Interface mutations in a nanobody designed against a metallo-beta-lactamase domain protein

The starting design was a nanobody that sat with all three CDR loops against a largely loop-built surface of its target, a metallo-beta-lactamase domain-containing protein from Pseudomonadota. All structures and outcomes described here came from computation, and none from experiment.

Target sequence: MNITHIRNATQIIHYAGKRFLIDPMLADKGAWPGFPGTARSELRNPLVELPFSRDKIVDVDAVIVTHTHDDHWDAAAIAAIPKTLPVFAQHEADAALLRSQGFQDLRLLSADSEFAGVRLQKTTSGQHGSDRTYAVPAMAERLGEACGVVFRHPQEKTLWLVGDTIWRDDIAADLLKLRPDVVVLNAGYAHVIGFGPIIMGKEDLLNVHFTLPEAKIMAIHLEAVNHCLVSREEMRQYALDNQIADVVSIPQDGETVVY

Starting design: QVQLVESGGGLVQAGGSLRLSCAASGSDISNIDLGWYRQAPGKQREVVATSILEDITSYADSVKGRFTISRDNDKNTVDLQMNNLKPEDTADYYCRAYEFTPGGGFKEYWGQGTQVTVSS

The predicted pose of the binder on its target:
Amino acid sequence: MNITHIRNATQIIHYAGKRFLIDPMLADKGAWPGFPGTARSELRNPLVELPFSRDKIVDVDAVIVTHTHDDHWDAAAIAAIPKTLPVFAQHEADAALLRSQGFQDLRLLSADSEFAGVRLQKTTSGQHGSDRTYAVPAMAERLGEACGVVFRHPQEKTLWLVGDTIWRDDIAADLLKLRPDVVVLNAGYAHVIGFGPIIMGKEDLLNVHFTLPEAKIMAIHLEAVNHCLVSREEMRQYALDNQIADVVSIPQDGETVVY
Amino acid sequence: QVQLVESGGGLVQAGGSLRLSCAASGSDISNIDLGWYRQAPGKQREVVATSILEDITSYADSVKGRFTISRDNDKNTVDLQMNNLKPEDTADYYCRAYEFTPGGGFKEYWGQGTQVTVSS
Repeated sequence: MNITHIRNATQIIHYAGKRFLIDPMLADKGAWPGFPGTARSELRNPLVELPFSRDKIVDVDAVIVTHTHDDHWDAAAIAAIPKTLPVFAQHEADAALLRSQGFQDLRLLSADSEFAGVRLQKTTSGQHGSDRTYAVPAMAERLGEACGVVFRHPQEKTLWLVGDTIWRDDIAADLLKLRPDVVVLNAGYAHVIGFGPIIMGKEDLLNVHFTLPEAKIMAIHLEAVNHCLVSREEMRQYALDNQIADVVSIPQDGETVVY
Repeated sequence: QVQLVESGGGLVQAGGSLRLSCAASGSDISNIDLGWYRQAPGKQREVVATSILEDITSYADSVKGRFTISRDNDKNTVDLQMNNLKPEDTADYYCRAYEFTPGGGFKEYWGQGTQVTVSS
């Protein structure tokens, strides 16, 4: 398999002869406002331009949308993605939203979902913030649920896209149960004012490595949206300082990593 | 379709006080994030104070301890009490609101602004 990193959580995954577009944020730099109630909300998103044309990016076999926040599913993606492409959603509410946006082939991620012989196993969707954050009903509604996806095929290494989450006991348990060969972490340390992080940060590279030492780690969701506080440089230095740089990849926008 | 109208700006002497008010219409502010921003001549627009839900507030370091953001849900307003004003507080002050949409999206709204001039 190979993974071409586009921007933020947006990736093109070549897996078992198929192309998957993940969490497309396809707007021009500065096209929409910073996330409300988050760190540096005066900055406009995306913070950086796309590395390729939209026409090239959307030339795929299927789309996977782990959740519908604007940094994972924006208006430019709705406009650019052909309405006839298969689109996988985490649950029925997201599928209904995508259907209302004109998408014609909506599929649900489940424990046994698949595409063209590739197994697409939904990991347990959960809150992608602390228990304290989700104890506030208005905040739980705003953040919603986010899921991860496990890719499996007999001719490929097992890939886990963890999705938007903080480090939690269920993530550690799932690492040991699933035993993925490659783990992709949304690790930009996105912050909500008054509540703290809603995704992983650099320290969670070590949490994953300690739990499953033989897994390769890719760190993404960096340097592309206002509320992500960790840079690629900080992430790289952390991996070096903790002697895990040999199992950690931190792709630049437009970079392809082969596994 | 949220509309925001600021009021309460004007000329004040250094050390004085002003109270800015932002009246919202077209939506109930109880579930909207609101903030005050300012833009001084020749500078970029900056955040002054934010109100996230009813009980979470944040302030720029330059105004902390002098400015207080507050809501009145019955009047559908968000206010900025500005005390011990300094000449560097001279700016156009803007109210900003975010309306959340299904699926975790949002829309941004701005008022037209109110001018504050602090003389020495």

Residues are numbered sequentially along each chain, not by an antibody scheme. The binder's CDR3 lay along the target loop from Trp32 to Pro36, while CDR2 covered a mostly nonpolar patch that included target Ala138, Met139, Ile193 and Phe195. Salt bridges joined binder Asp33 to target Arg142 and binder Glu108 to target Arg44.

The first design mutated binder Gly104 to Lys in CDR3, where the glycine had only grazed target His69 and Arg142. Were the binder to take on this mutation, the predicted result would be a large loss of binding, so it was dropped. The variant could not be placed reliably. As CDR3 then sat, a long cationic side chain may have been crowded or repelled near the target's arginine.

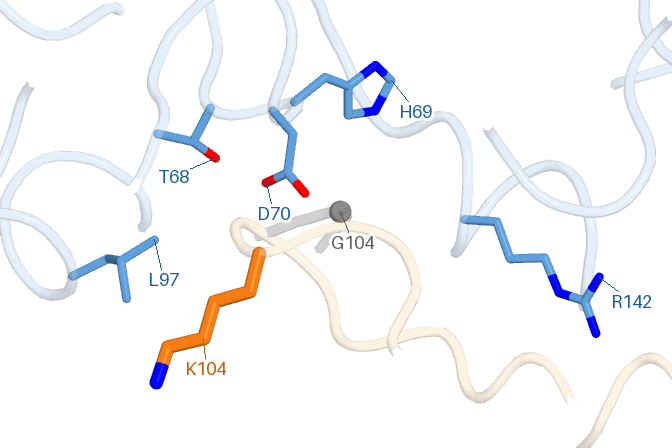
Gly104 to Lys, overlaid on the earlier pose near target His69, Asp70 and Arg142, with the old residue gray, the new one orange and target residues blue. Dashes in these pictures mark polar contacts in a single prediction; the text goes by what most predictions agree on, which may be fewer bonds.

Binder Gly103 to Asp altered the neighboring glycine, whose backbone hydrogen-bonded to target Thr68. Predicted affinity was lower than for the running best, still the starting design, and glycine stayed. No dependable pose emerged, but the tip of the loop possibly had trouble accommodating a carboxylate.

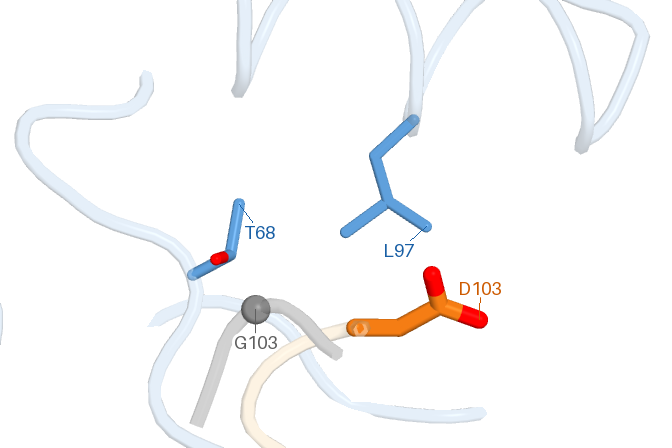
Gly103 to Asp, overlaid on the earlier pose beside target Thr68 and Leu97.

Binder Phe106 to Ser removed a CDR3 ring that had rested along target Trp32 through Pro36. Modelled binding far surpassed that of the running best, and the mutation was carried forward. The serine hydrogen-bonded to target Asp70, and the pose shifted. Binder Asp33 and Ile52 now met target Pro36, and binder Arg96 bonded to the backbone of target Gly34, while some contacts went, including that of binder Ile52 with target Ile193. Despite its broad contact, the ring had probably kept the binder from seating well.

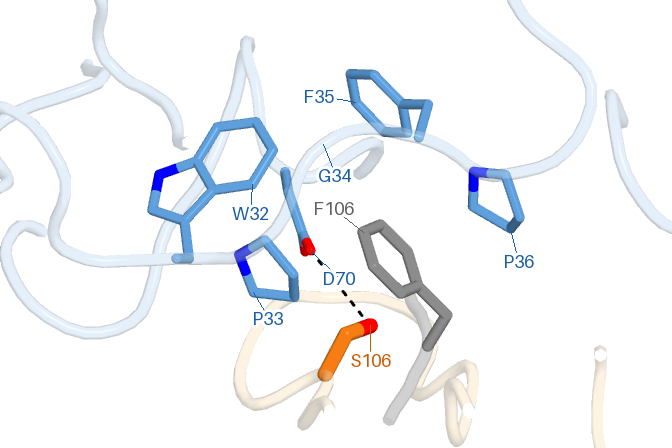
Phe106 to Ser, with target Trp32 through Pro36 and Asp70.

In CDR1, binder Asp33 to Glu lengthened the acid that touched target Pro36 and paired with target Arg142. Were the binder to adopt it, the expected result would be much weaker binding, so aspartate remained. The variant had no trustworthy pose. Because the charge was unchanged, the extra methylene likely spoiled a closely spaced salt bridge.

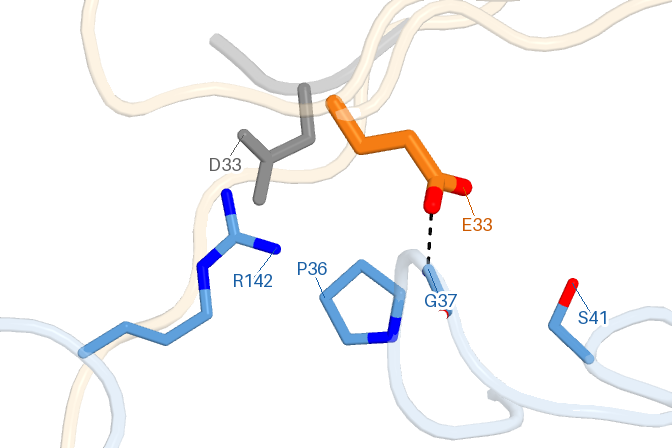
Asp33 to Glu, with target Pro36, Gly37, Ser41 and Arg142.

Binder Ser106 to Lys replaced the hydroxyl bonded to target Asp70 with a long, positively charged side chain. Computed affinity was far lower than for the running best, and serine was retained. The complex could not be modelled with confidence. Lysine could in principle pair with aspartate, but its result, together with phenylalanine's, suggested that this position needed something small.

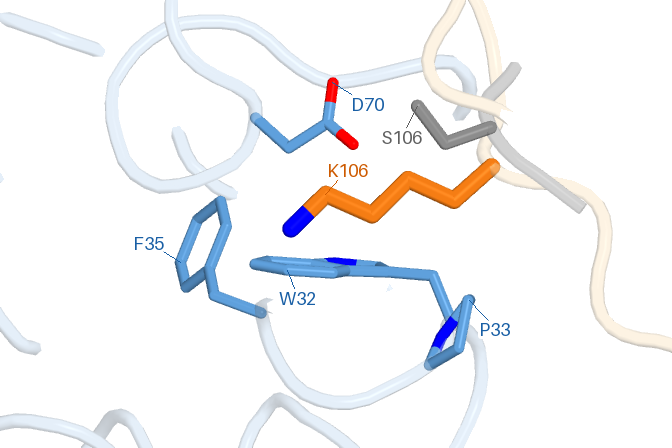
Ser106 to Lys, overlaid on the earlier pose near target Trp32, Phe35 and Asp70.

In CDR2, binder Ile56 to Leu moved the branch point of a side chain lying against target Phe195. Predicted binding trailed that of the running best, which kept isoleucine. The leucine reached target Ala138 and Met139 as well, but binder Leu53 lost target Met139 and Arg142, and binder Ile52 lost target Gly37. Its gains apparently came at its neighbors' expense.

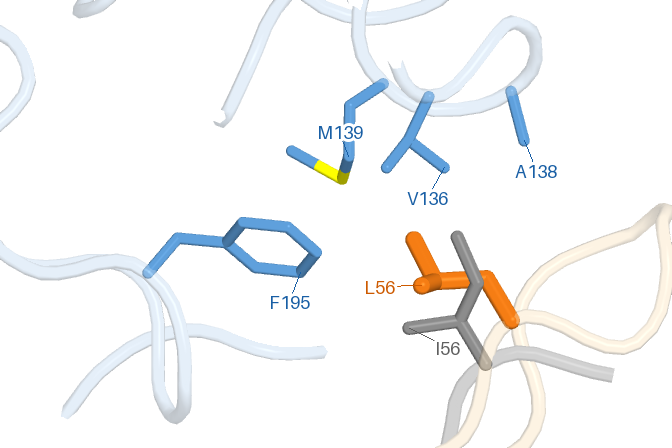
Ile56 to Leu, with target Ala138, Met139 and Phe195.

Binder Ser58 to Gly removed a CDR2 side chain that leaned on target Ile193. Were the binder to take this on, the predicted result would be improved binding, and the design became the running best. The glycine hardly reached Ile193, but binder Val47 in the framework now pressed against that residue, and binder Thr50 met target Gly37. Losing the side chain may have let this face settle closer, outweighing the backbone hydrogen bonds lost at binder Gly103.

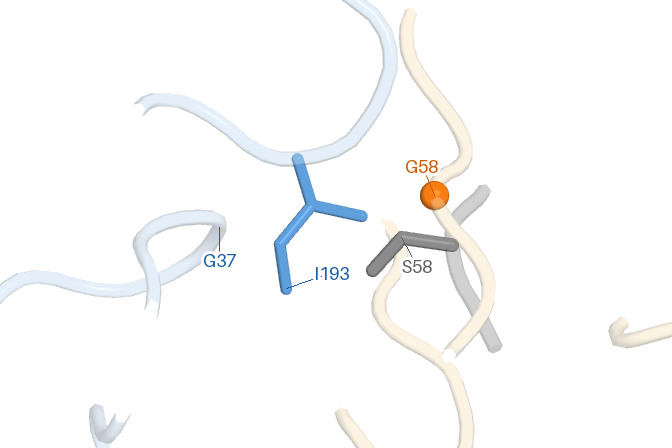
Ser58 to Gly, with target Gly37 and Ile193.

Binder Tyr98 to Met exchanged the CDR3 ring covering target Pro33 and Pro36 for a flexible chain. Modelled affinity was similar to that of the running best, so tyrosine stayed. Methionine covered the same prolines, suggesting that nonpolar contact mattered more than the ring or its hydroxyl.

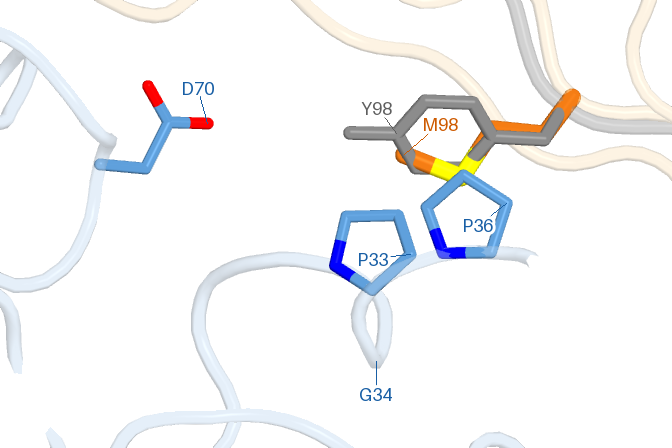
Tyr98 to Met, with target Pro33, Gly34 and Pro36.

Binder Tyr98 to Leu put a branched aliphatic group in place of the same ring over those prolines. Predicted binding resembled that of the running best, and the mutation was not kept. Leucine also preserved the proline contacts. As with methionine, binder Phe100 gained target Pro36 and Arg142 without evident benefit, and the site seemed tolerant of different hydrophobic shapes.

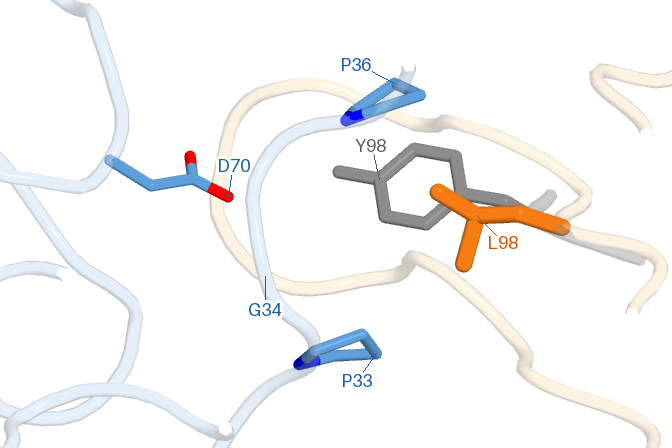
Tyr98 to Leu, with target Pro33, Gly34 and Pro36.

Binder Gly103 to Ala added a methyl where CDR3 now only brushed target Asp70, Ala75, Ile78 and Gln101. Were the binder to carry it, essentially no change in binding would be expected, and glycine was left in place. Alanine made the same glancing contacts, so a small neutral group presumably fitted without gripping anything.

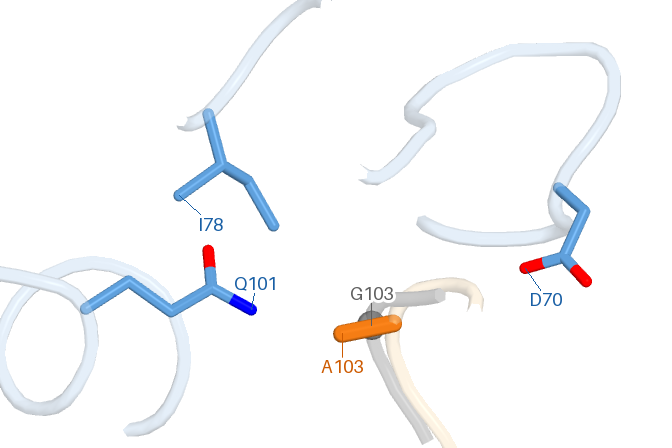
Gly103 to Ala, with target Asp70, Ile78 and Gln101.

Binder Asp55 to Leu replaced a CDR2 acid that had no lasting contact with the target. Predicted affinity was far lower than for the running best, and the design was set aside. The leucine touched target Ala138, and the contacts did not explain the drop. Aspartate may have supported the loop's shape or a favorable overall charge.

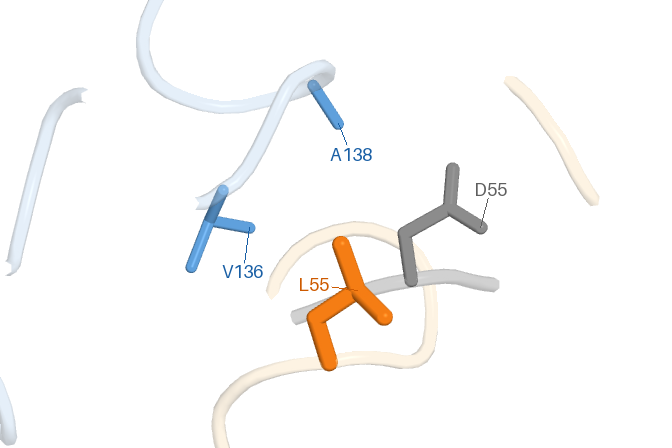
Asp55 to Leu, with target Val136 and Ala138.

Binder Gly105 to Glu introduced an acid where CDR3 skimmed target Ala75. Computed binding resembled that of the running best, which was unchanged. The glutamate found no stable partner and probably faced solvent. The backbone hydrogen bond from binder Gly104 to target Asp70 disappeared at little apparent cost.

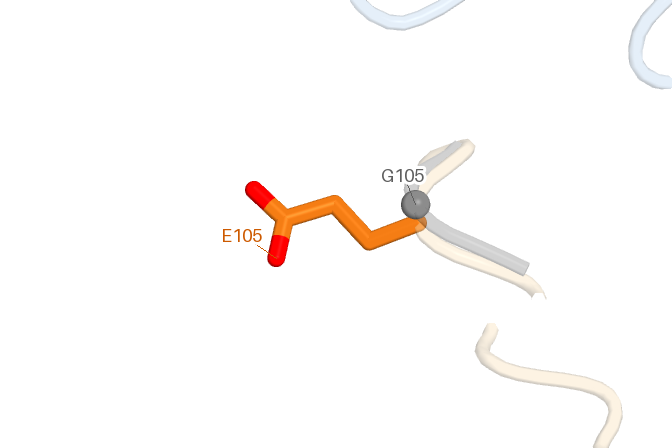
Gly105 to Glu, with no target residue close enough to draw.

Binder Glu108 to Leu took the charge from a CDR3 residue that rested on target Pro33 and paired with target Arg44. Were the binder to take on leucine, the predicted result would be a severe loss of binding, so glutamate stayed. No reliable pose was found. Leucine could not form the salt bridge, which had likely anchored this end of the loop.

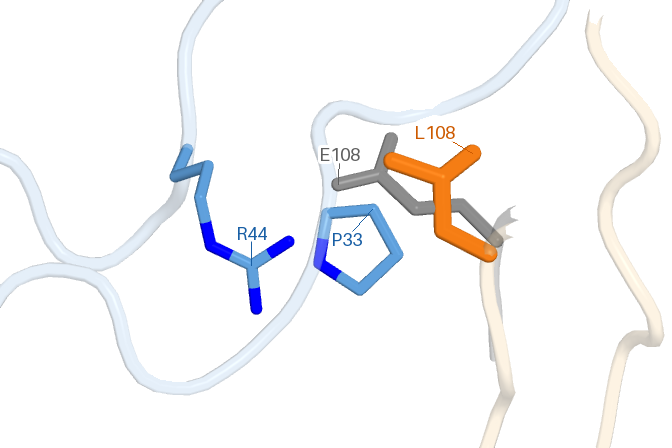
Glu108 to Leu, with target Pro33 and Arg44.

Binder Ile52 to Leu reshaped a CDR2 side chain sitting on target Pro36 and Gly37. Predicted affinity was higher than for the running best, and the mutation was carried forward. Leucine held those contacts and also reached target Arg142. Branching farther from the backbone plausibly let it fill the space beside that arginine.

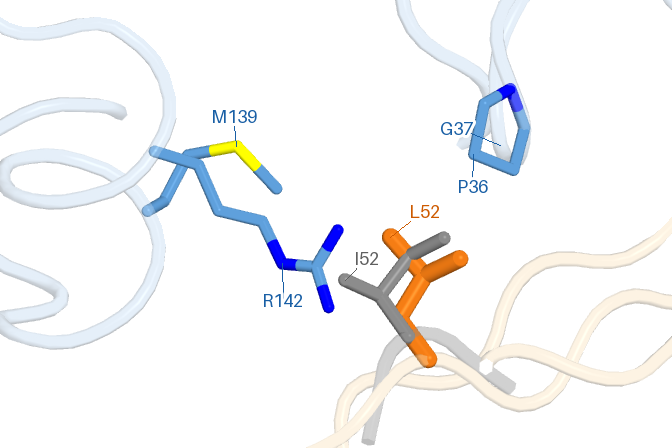
Ile52 to Leu, with target Pro36, Gly37, Met139 and Arg142.

Binder Gly104 to Lys was then made in this background, where the glycine's backbone hydrogen-bonded to target Asp70. Modelled binding resembled that of the running best, and glycine was kept. The lysine made no persistent target contact, while binder Ser106 picked up target Pro33. The same mutation had been very costly in the starting design, so the intervening shift in pose had perhaps given it room to point away.

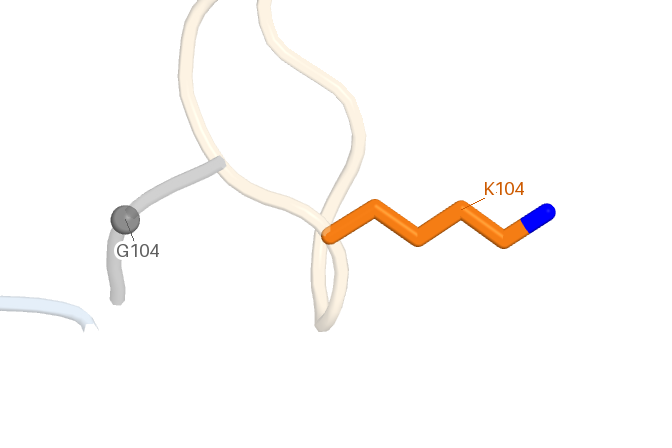
Gly104 to Lys, with the old binder overlaid on the new pose and no target residue close enough to draw.

Binder Thr50 to Ile put a larger, fully nonpolar group at a CDR2 position touching target Gly37. Were the binder to adopt it, a large loss of binding would be expected, and threonine remained. Isoleucine kept that contact and added target Ile193, so the contacts alone gave no explanation. Its bulk may have hindered the close approach of this face.

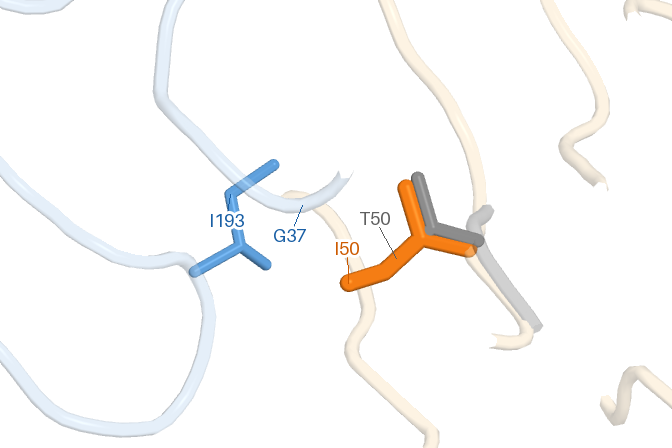
Thr50 to Ile, with target Gly37 and Ile193.

Binder Glu99 to Lys reversed the charge of a CDR3 residue with no regular partner on the target. Predicted affinity was similar to that of the running best, and the mutation was not retained. Lysine found no partner either, which suggested that the position lay outside the working interface.

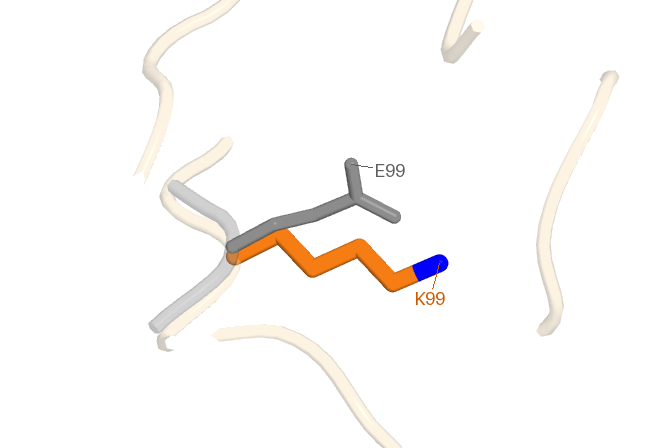
Glu99 to Lys, with no target residue close enough to draw.

The best design overall combined Phe106 to Ser, Ser58 to Gly and Ile52 to Leu. It was predicted to bind far better than the starting design, and its interface was modelled with confidence.

Final design: QVQLVESGGGLVQAGGSLRLSCAASGSDISNIDLGWYRQAPGKQREVVATSLLEDITGYADSVKGRFTISRDNDKNTVDLQMNNLKPEDTADYYCRAYEFTPGGGSKEYWGQGTQVTVSS

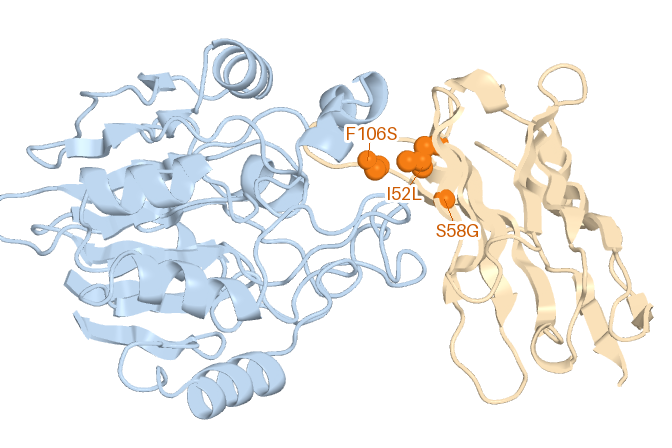
The final complex, with the target pale blue, the binder pale orange and the side chains that differ from the start as orange spheres.

The predictions favored a binder that fitted closely around target Pro33 to Gly37 and met the nearby arginines with acids: a short Asp33 for target Arg142, and Glu108 for target Arg44. They favored a hydrophobic side chain at binder position 98 over the target's prolines, with Tyr, Met and Leu about equal. Shape mattered more in CDR2, where binder Leu52 suited target Pro36, Gly37 and Arg142, and binder Ile56 suited target Ala138, Met139 and Phe195. In the final model, binder Arg96 and the framework residues Tyr37, Arg45 and Val47 extended the interface across target Gly34, Ser41, Glu42 and Ile193.

The predictions also favored small binder residues at Ser106, Gly58 and Thr50, even where larger ones touched more of the target. They argued against bulk at these positions, against lengthening Asp33, and against trading Asp55 or Glu108 for leucine. The mutations tried at binder position 99 and the glycines at 103 to 105 brought no predicted gain, and charge at 103 or 104 was harmful in the starting pose.